The target is a DUF2922 domain-containing protein from Lactobacillus. Its binding site combines a helix face, neighbouring strands and the loops around them, and the binder is a 90-residue miniprotein that meets this surface mainly with its own strands.

Target sequence: MSKVLKLSFTNSADKKTSLSLPYAKEGLDEGTVRSAMATICEAKVFAVDGVDQYQKPVSAKCVETTTTAIFDDSQSVETN

Starting binder: SLLLVFVARANSFDEMVQIVRDKIREYGVDPSGLVVRFDEKKQTAEAEQILRDENGDVLFQIFALAHRKGNGPWKVLMIVNISDEFLKQQ

All structures and binding effects described here are computed, so however plausible they seem, none is a measurement. Each candidate carries substitutions in the binder and is compared with the template, the best design so far, which is initially the starting binder.

## Candidate 1: L3E

With L3E, predicted affinity decreases. The leucine, on the binder's first strand, rests against target L28, V33 and A36, whereas the glutamate version cannot be placed reliably. Burying a charge among these nonpolar side chains is probably costly.

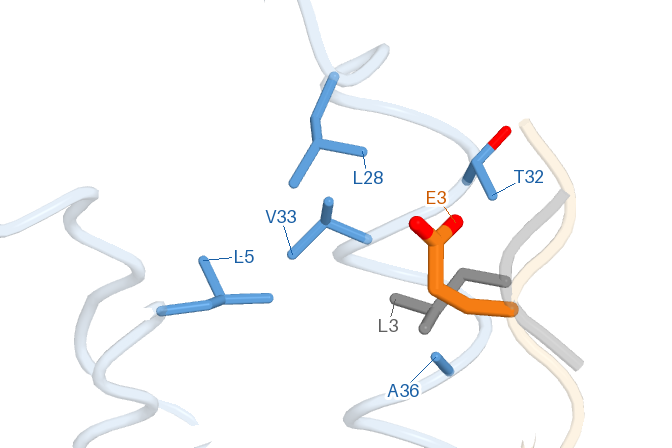
L3E, with the old side chain gray, the new one orange, and target residues including L28, V33 and A36 blue. Here and below, any dashes link polar atoms that lie close in one sampled model; a bond that most other predictions lack is treated as absent in the text.

## Candidate 2: L3F+R52P+F63L

L3F+R52P+F63L leaves predicted binding essentially unchanged. Binder F3 keeps target A36 but exchanges L28 and V33 for L5, L7 and L21, suggesting room for a larger hydrophobic group. Binder L63 still meets target L21, and position 52 makes no lasting contact.

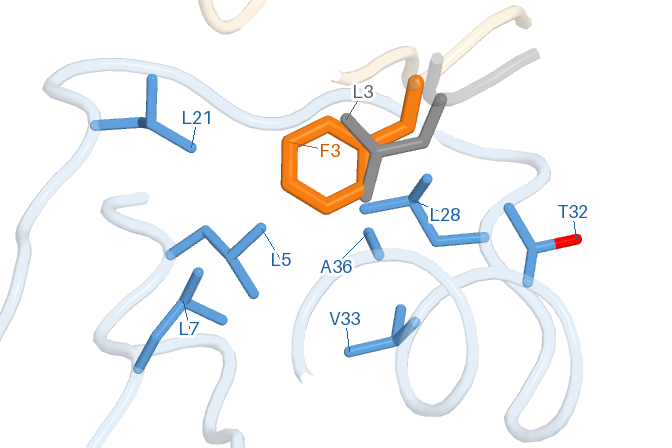
L3F among target L5, L7, L21, L28, V33 and A36.

## Candidate 3: K75R+L77I

K75R+L77I ranks about level with the template. The arginine adds hydrogen bonds to the target backbone at A43 and K44, while the isoleucine keeps target I40 and V45 and also reaches A43. These extra contacts bring no evident benefit.

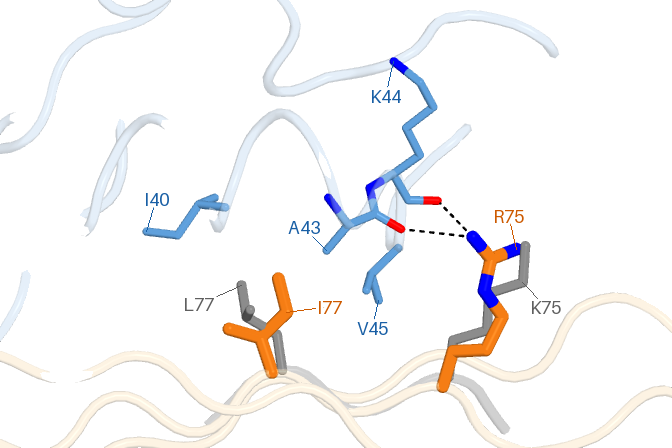
K75R+L77I beside target I40, A43, K44 and V45.

## Candidate 4: S1G+Q43N+I79L

Computed binding holds steady with S1G+Q43N+I79L. Binder G1 forms a backbone hydrogen bond with target G27, L79 preserves the contact with target L21, and binder position 43 stays unengaged. The hydrogen bond to target P22 passes from binder Q61 to N81.

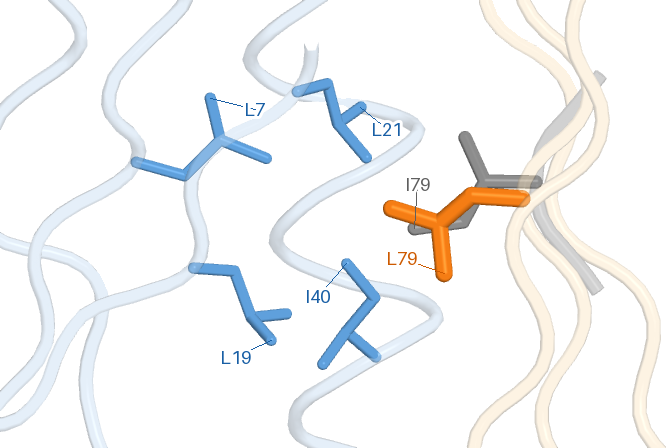
I79L near target L7, L19, L21 and I40.

## Candidate 5: V7Y+F63T

V7Y+F63T makes no clear difference to predicted affinity. The tyrosine covers target A43 and V45, where valine only grazed A43, and the threonine still meets target L21. Binder Q61 loses its hydrogen bond to target P22, so gains and losses may cancel.

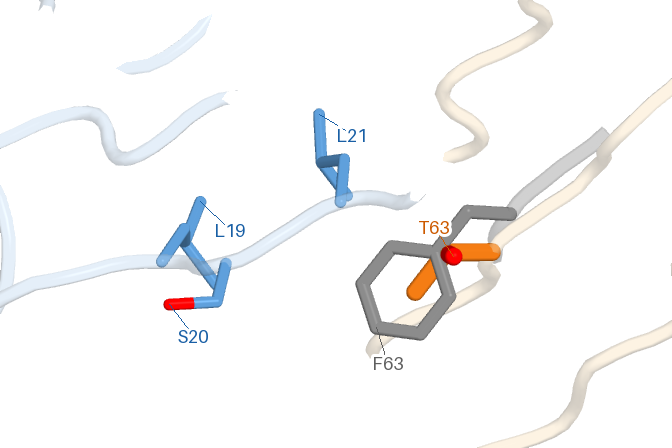
F63T beside target L19, S20 and L21.

## Candidate 6: I50V+R52F

Predicted binding is about the same with I50V+R52F. The shorter valine no longer holds target P22, the phenylalanine finds no steady partner, and the salt bridge from binder D57 to target K25 disappears. Neither lost contact seems essential here.

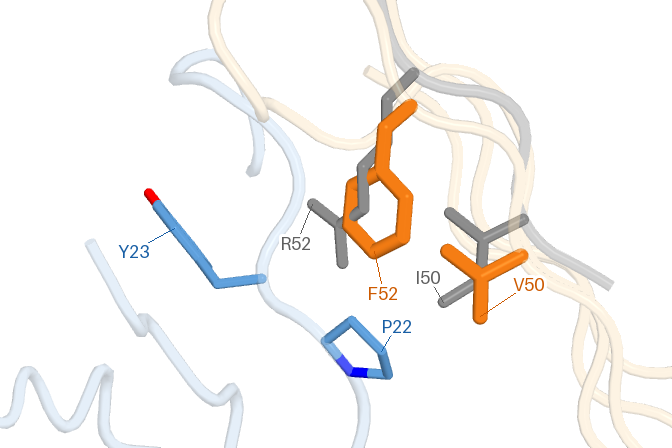
I50V+R52F with target P22 and Y23.

## Candidate 7: F63Q+N81H

With F63Q+N81H, the modelled interface improves, and this becomes the template. Binder N81 only brushed target Y23 and A24; histidine lies against both and hydrogen-bonds to the target's P22 backbone, replacing binder Q61 in that role. Binder Q63 retains target L21. A ring that both packs and bonds is a plausible source of the gain, though the substitutions are not separated.

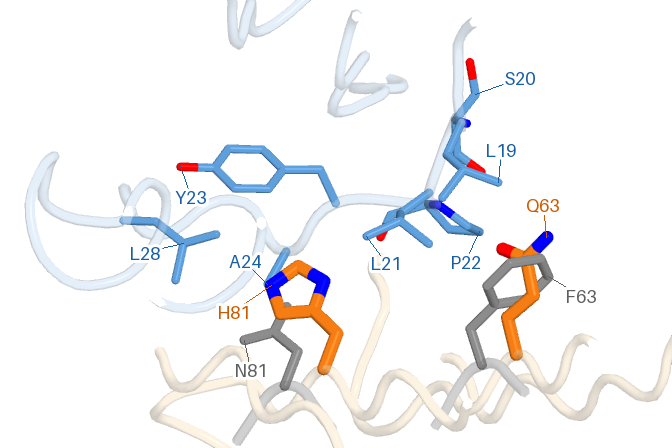
F63Q+N81H along target L21, P22, Y23 and A24.

## Candidate 8: S1G+H81N

S1G+H81N ranks lower. Asparagine keeps the hydrogen bond to target P22 but gives up the packing against Y23 and A24, while glycine loosens the contact with target L28. Since S1G appeared earlier without evident harm, losing the ring is the likelier cause.

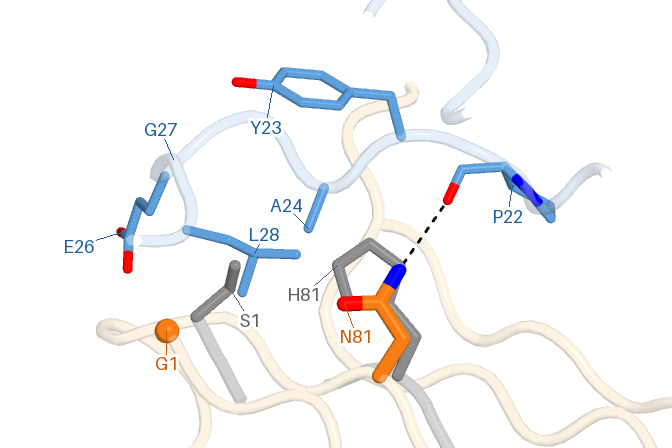
S1G+H81N near target P22, Y23, A24 and L28.

## Candidate 9: L65V

Computed binding goes down with L65V. Leucine on the binder's fourth strand spans target L19 and F46, but valine reaches only L19. Other contacts also lapse, including the hydrogen bond from binder H81 to target P22. Valine appears too short for this patch.

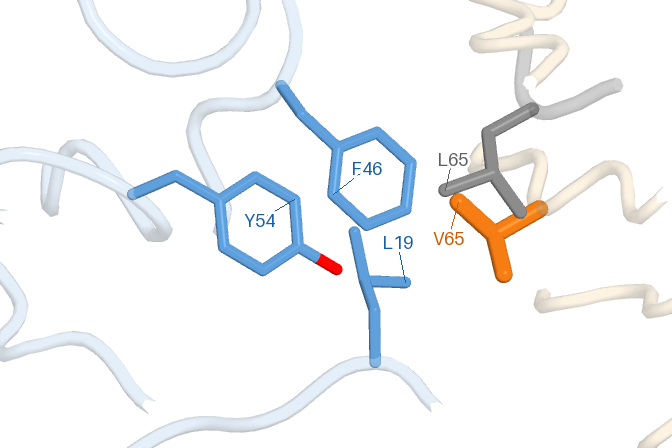
L65V facing target L19, F46 and Y54.

## Candidate 10: S1Q+Q61L+L65F

Predicted binding is reduced by S1Q+Q61L+L65F. Each new side chain keeps its predecessor's partners, and binder Q1 adds a hydrogen bond to the target's E26 backbone. However, binder Q63 loses target L21, L77 loses target V45, and H81 loses its bond to target P22. The bulkier phenylalanine may shift the sheet, but its effect is not isolated.

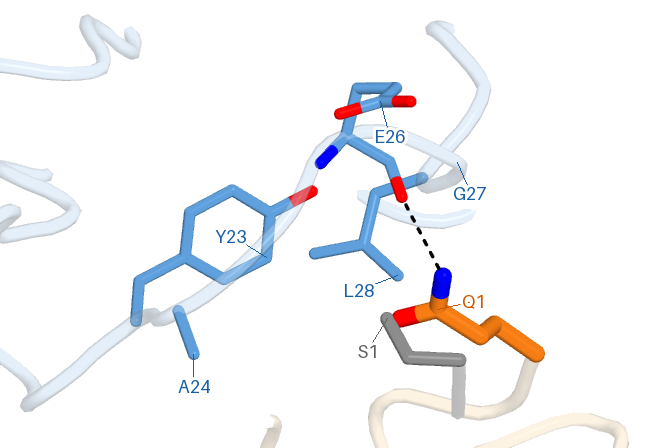
S1Q beside target E26, G27 and L28.

## Candidate 11: L3H+Q63F+I79V

L3H+Q63F+I79V ranks far lower, and no dependable binding arrangement emerges. In the template, L3 touches target L28 and A36, and I79 touches target L21 and I40. F63 was present at the start, so suspicion falls more on the polar histidine and the shortened valine.

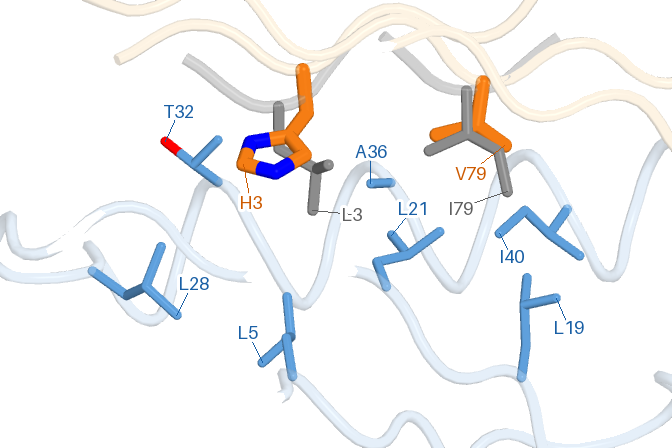
L3H+I79V among target L21, L28, A36 and I40.

## Candidate 12: V5W+H81L

Predicted affinity decreases sharply with V5W+H81L, leaving the binder's placement uncertain. Binder V5 sits against A36, T39 and I40 of the target helix, where tryptophan probably cannot fit. Leucine also lacks the histidine's ability to hydrogen-bond to target P22, so both substitutions may contribute.

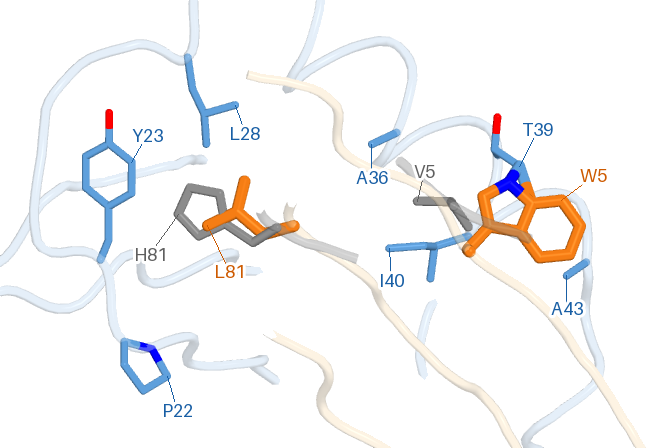
V5W+H81L with target P22, Y23, A36, T39 and I40.

## Candidate 13: I79W

The modelled interface deteriorates with I79W. Tryptophan keeps target L21 but trades I40 for L19, while binder V58, Q63 and L65 lose target Y23, L21 and L19, respectively. The large ring seems to crowd its neighbours off the target.

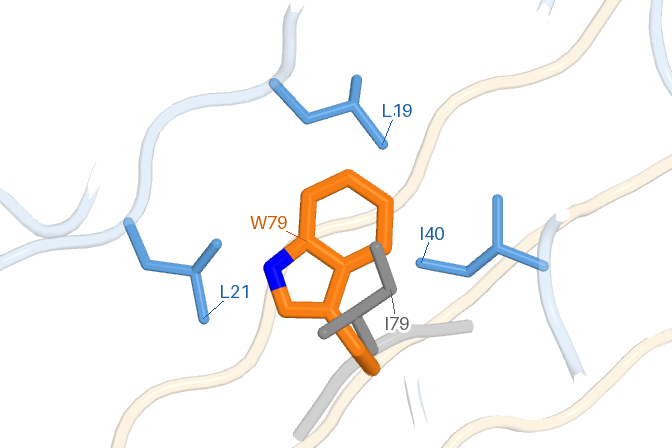
I79W against target L19, L21 and I40.

## Candidate 14: Q61N

Predicted affinity increases with Q61N, which joins F63Q+N81H in the template. Both amides rest against target P22, and asparagine is simply a methylene shorter. The gain belongs to this substitution, but the contacts do not explain it.

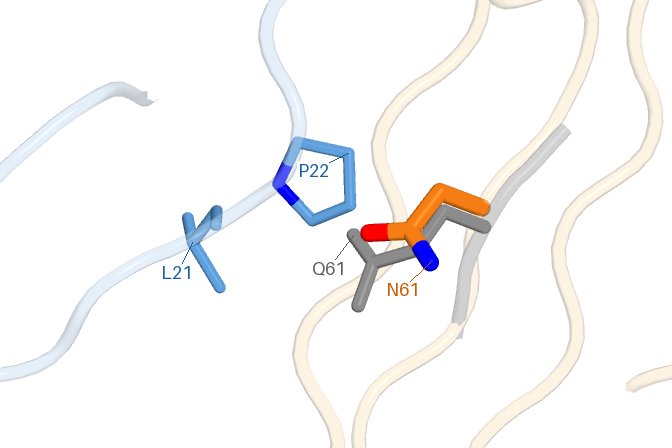
Q61N beside target L21 and P22.

## Candidate 15: K75R

On its own, K75R ranks lower. Arginine touches target V45 as lysine does, without the backbone hydrogen bonds seen in candidate 3, and binder D84 loses contact with target E26. Here the larger charged group apparently gains nothing to offset that loss.

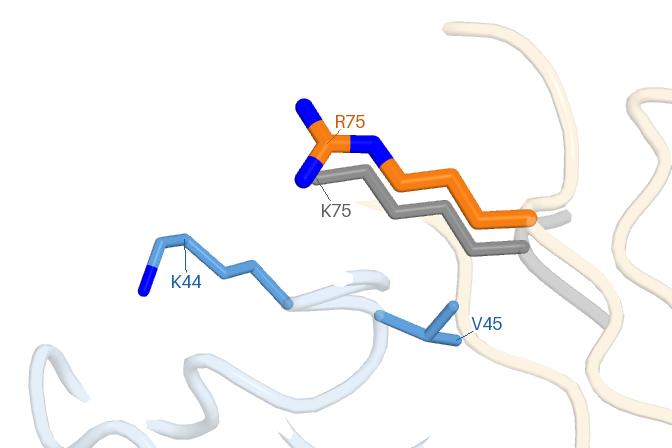
K75R next to target K44 and V45.

## Candidate 16: A66S

A66S leaves computed binding much as it was and is not kept. Alanine and serine both merely graze target F46, so the added hydroxyl probably has little to act on.

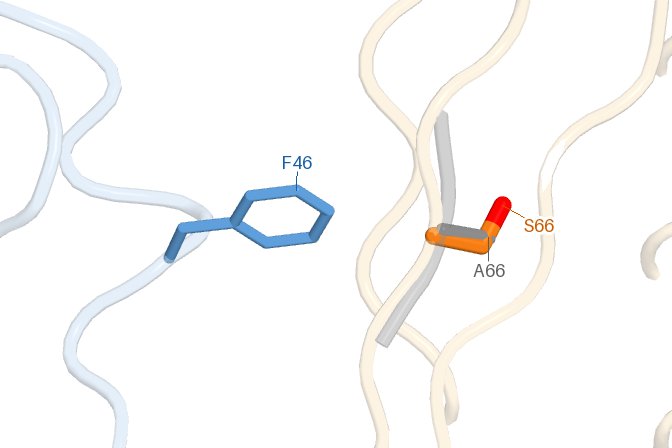
A66S near target F46.

## Candidate 17: I50T+H67Q+K75R

Computed binding goes up with I50T+H67Q+K75R, and all three enter the template. Threonine keeps target P22. Glutamine retains target F46 and exchanges packing against V48 for a hydrogen bond to the A47 backbone, while arginine bonds to the target backbone at A43 and K44. Binder H81 moves its hydrogen bond from target P22 to A24.

Loops often expose backbone groups that long polar side chains can reach. Given candidate 15, any benefit from arginine seems to depend on the accompanying substitutions.

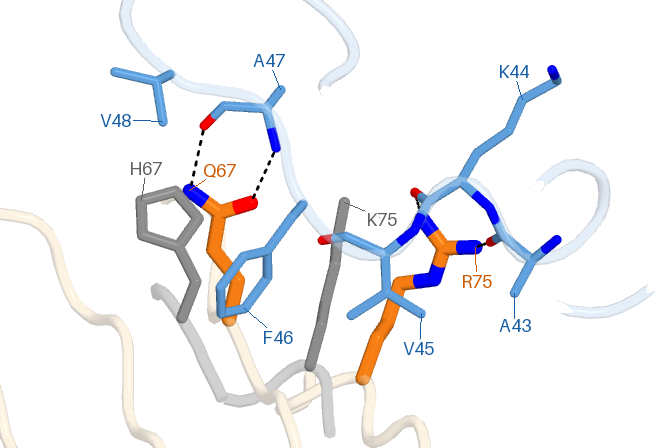
H67Q+K75R along target A43, K44, V45, F46, A47 and V48.

## Candidate 18: L2K+R37K+R75K

With L2K+R37K+R75K, predicted binding is reduced. Binder K75 keeps target V45 but loses the hydrogen bonds to A43 and K44, a likely cause because binder positions 2 and 37 hardly engage the target. Binder E85 also approaches target E26, which may add repulsion.

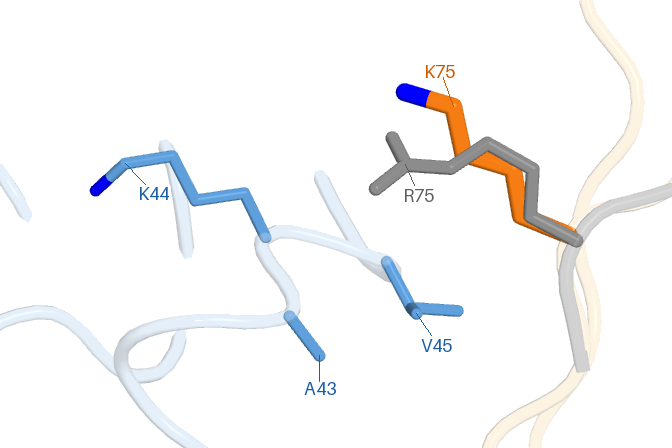
R75K beside target A43, K44 and V45.

## Candidate 19: S1Y+V5F

The modelled interface deteriorates severely with S1Y+V5F, and no trustworthy complex is obtained. The template's S1 hydrogen-bonds to target G27, and its V5 fits against the target helix. As in candidate 12, an aromatic ring at position 5 may be too bulky, although neither candidate tests that alone.

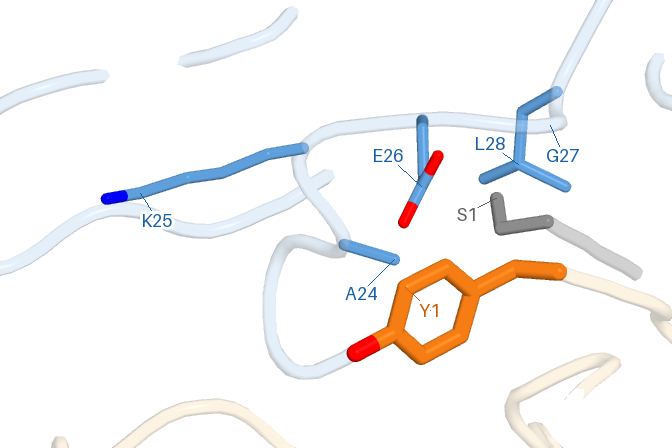
S1Y near target E26, G27 and L28.

## The final design

Candidate 17 is the best overall, carrying I50T+Q61N+F63Q+H67Q+K75R+N81H. It ranks far higher than the starting binder, and its interface is predicted with confidence.

Final binder: SLLLVFVARANSFDEMVQIVRDKIREYGVDPSGLVVRFDEKKQTAEAEQTLRDENGDVLFNIQALAQRKGNGPWRVLMIVHISDEFLKQQ

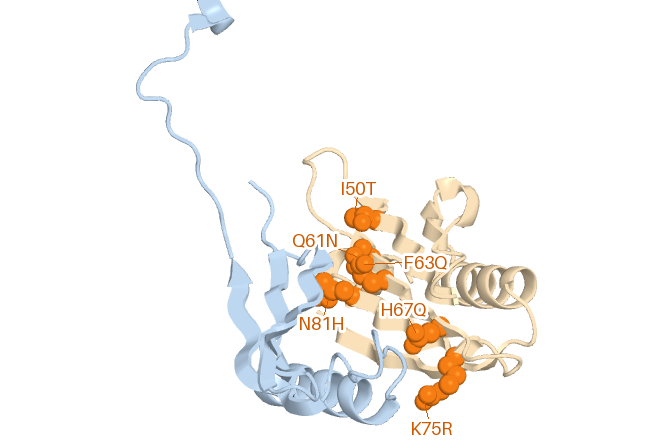
The final complex, with the target pale blue, the binder pale orange, and side chains that differ from the start as orange spheres.

## What this target wants

The predictions favor a core of moderately sized aliphatic side chains: binder L3 against target L28, V33 and A36, V5 against the target helix, L65 across target L19, F46 and Y54, and L77 and I79 around target I40. Conservative exchanges at binder positions 77 and 79, such as swapping leucine and isoleucine, appear tolerated.

Around that core, they favor polar groups that reach the target backbone while also packing: binder H81 at target A24, Q67 at target A47, and R75 at target A43 and K44, the last favored only alongside T50 and Q67. Binder position 61 prefers asparagine to glutamine, while position 63 needs no aromatic ring.

They argue against glutamate at binder position 3, valine at 65 and tryptophan at 79. Less directly, they also discourage histidine at 3, aromatic residues at 5, and giving up the histidine at 81.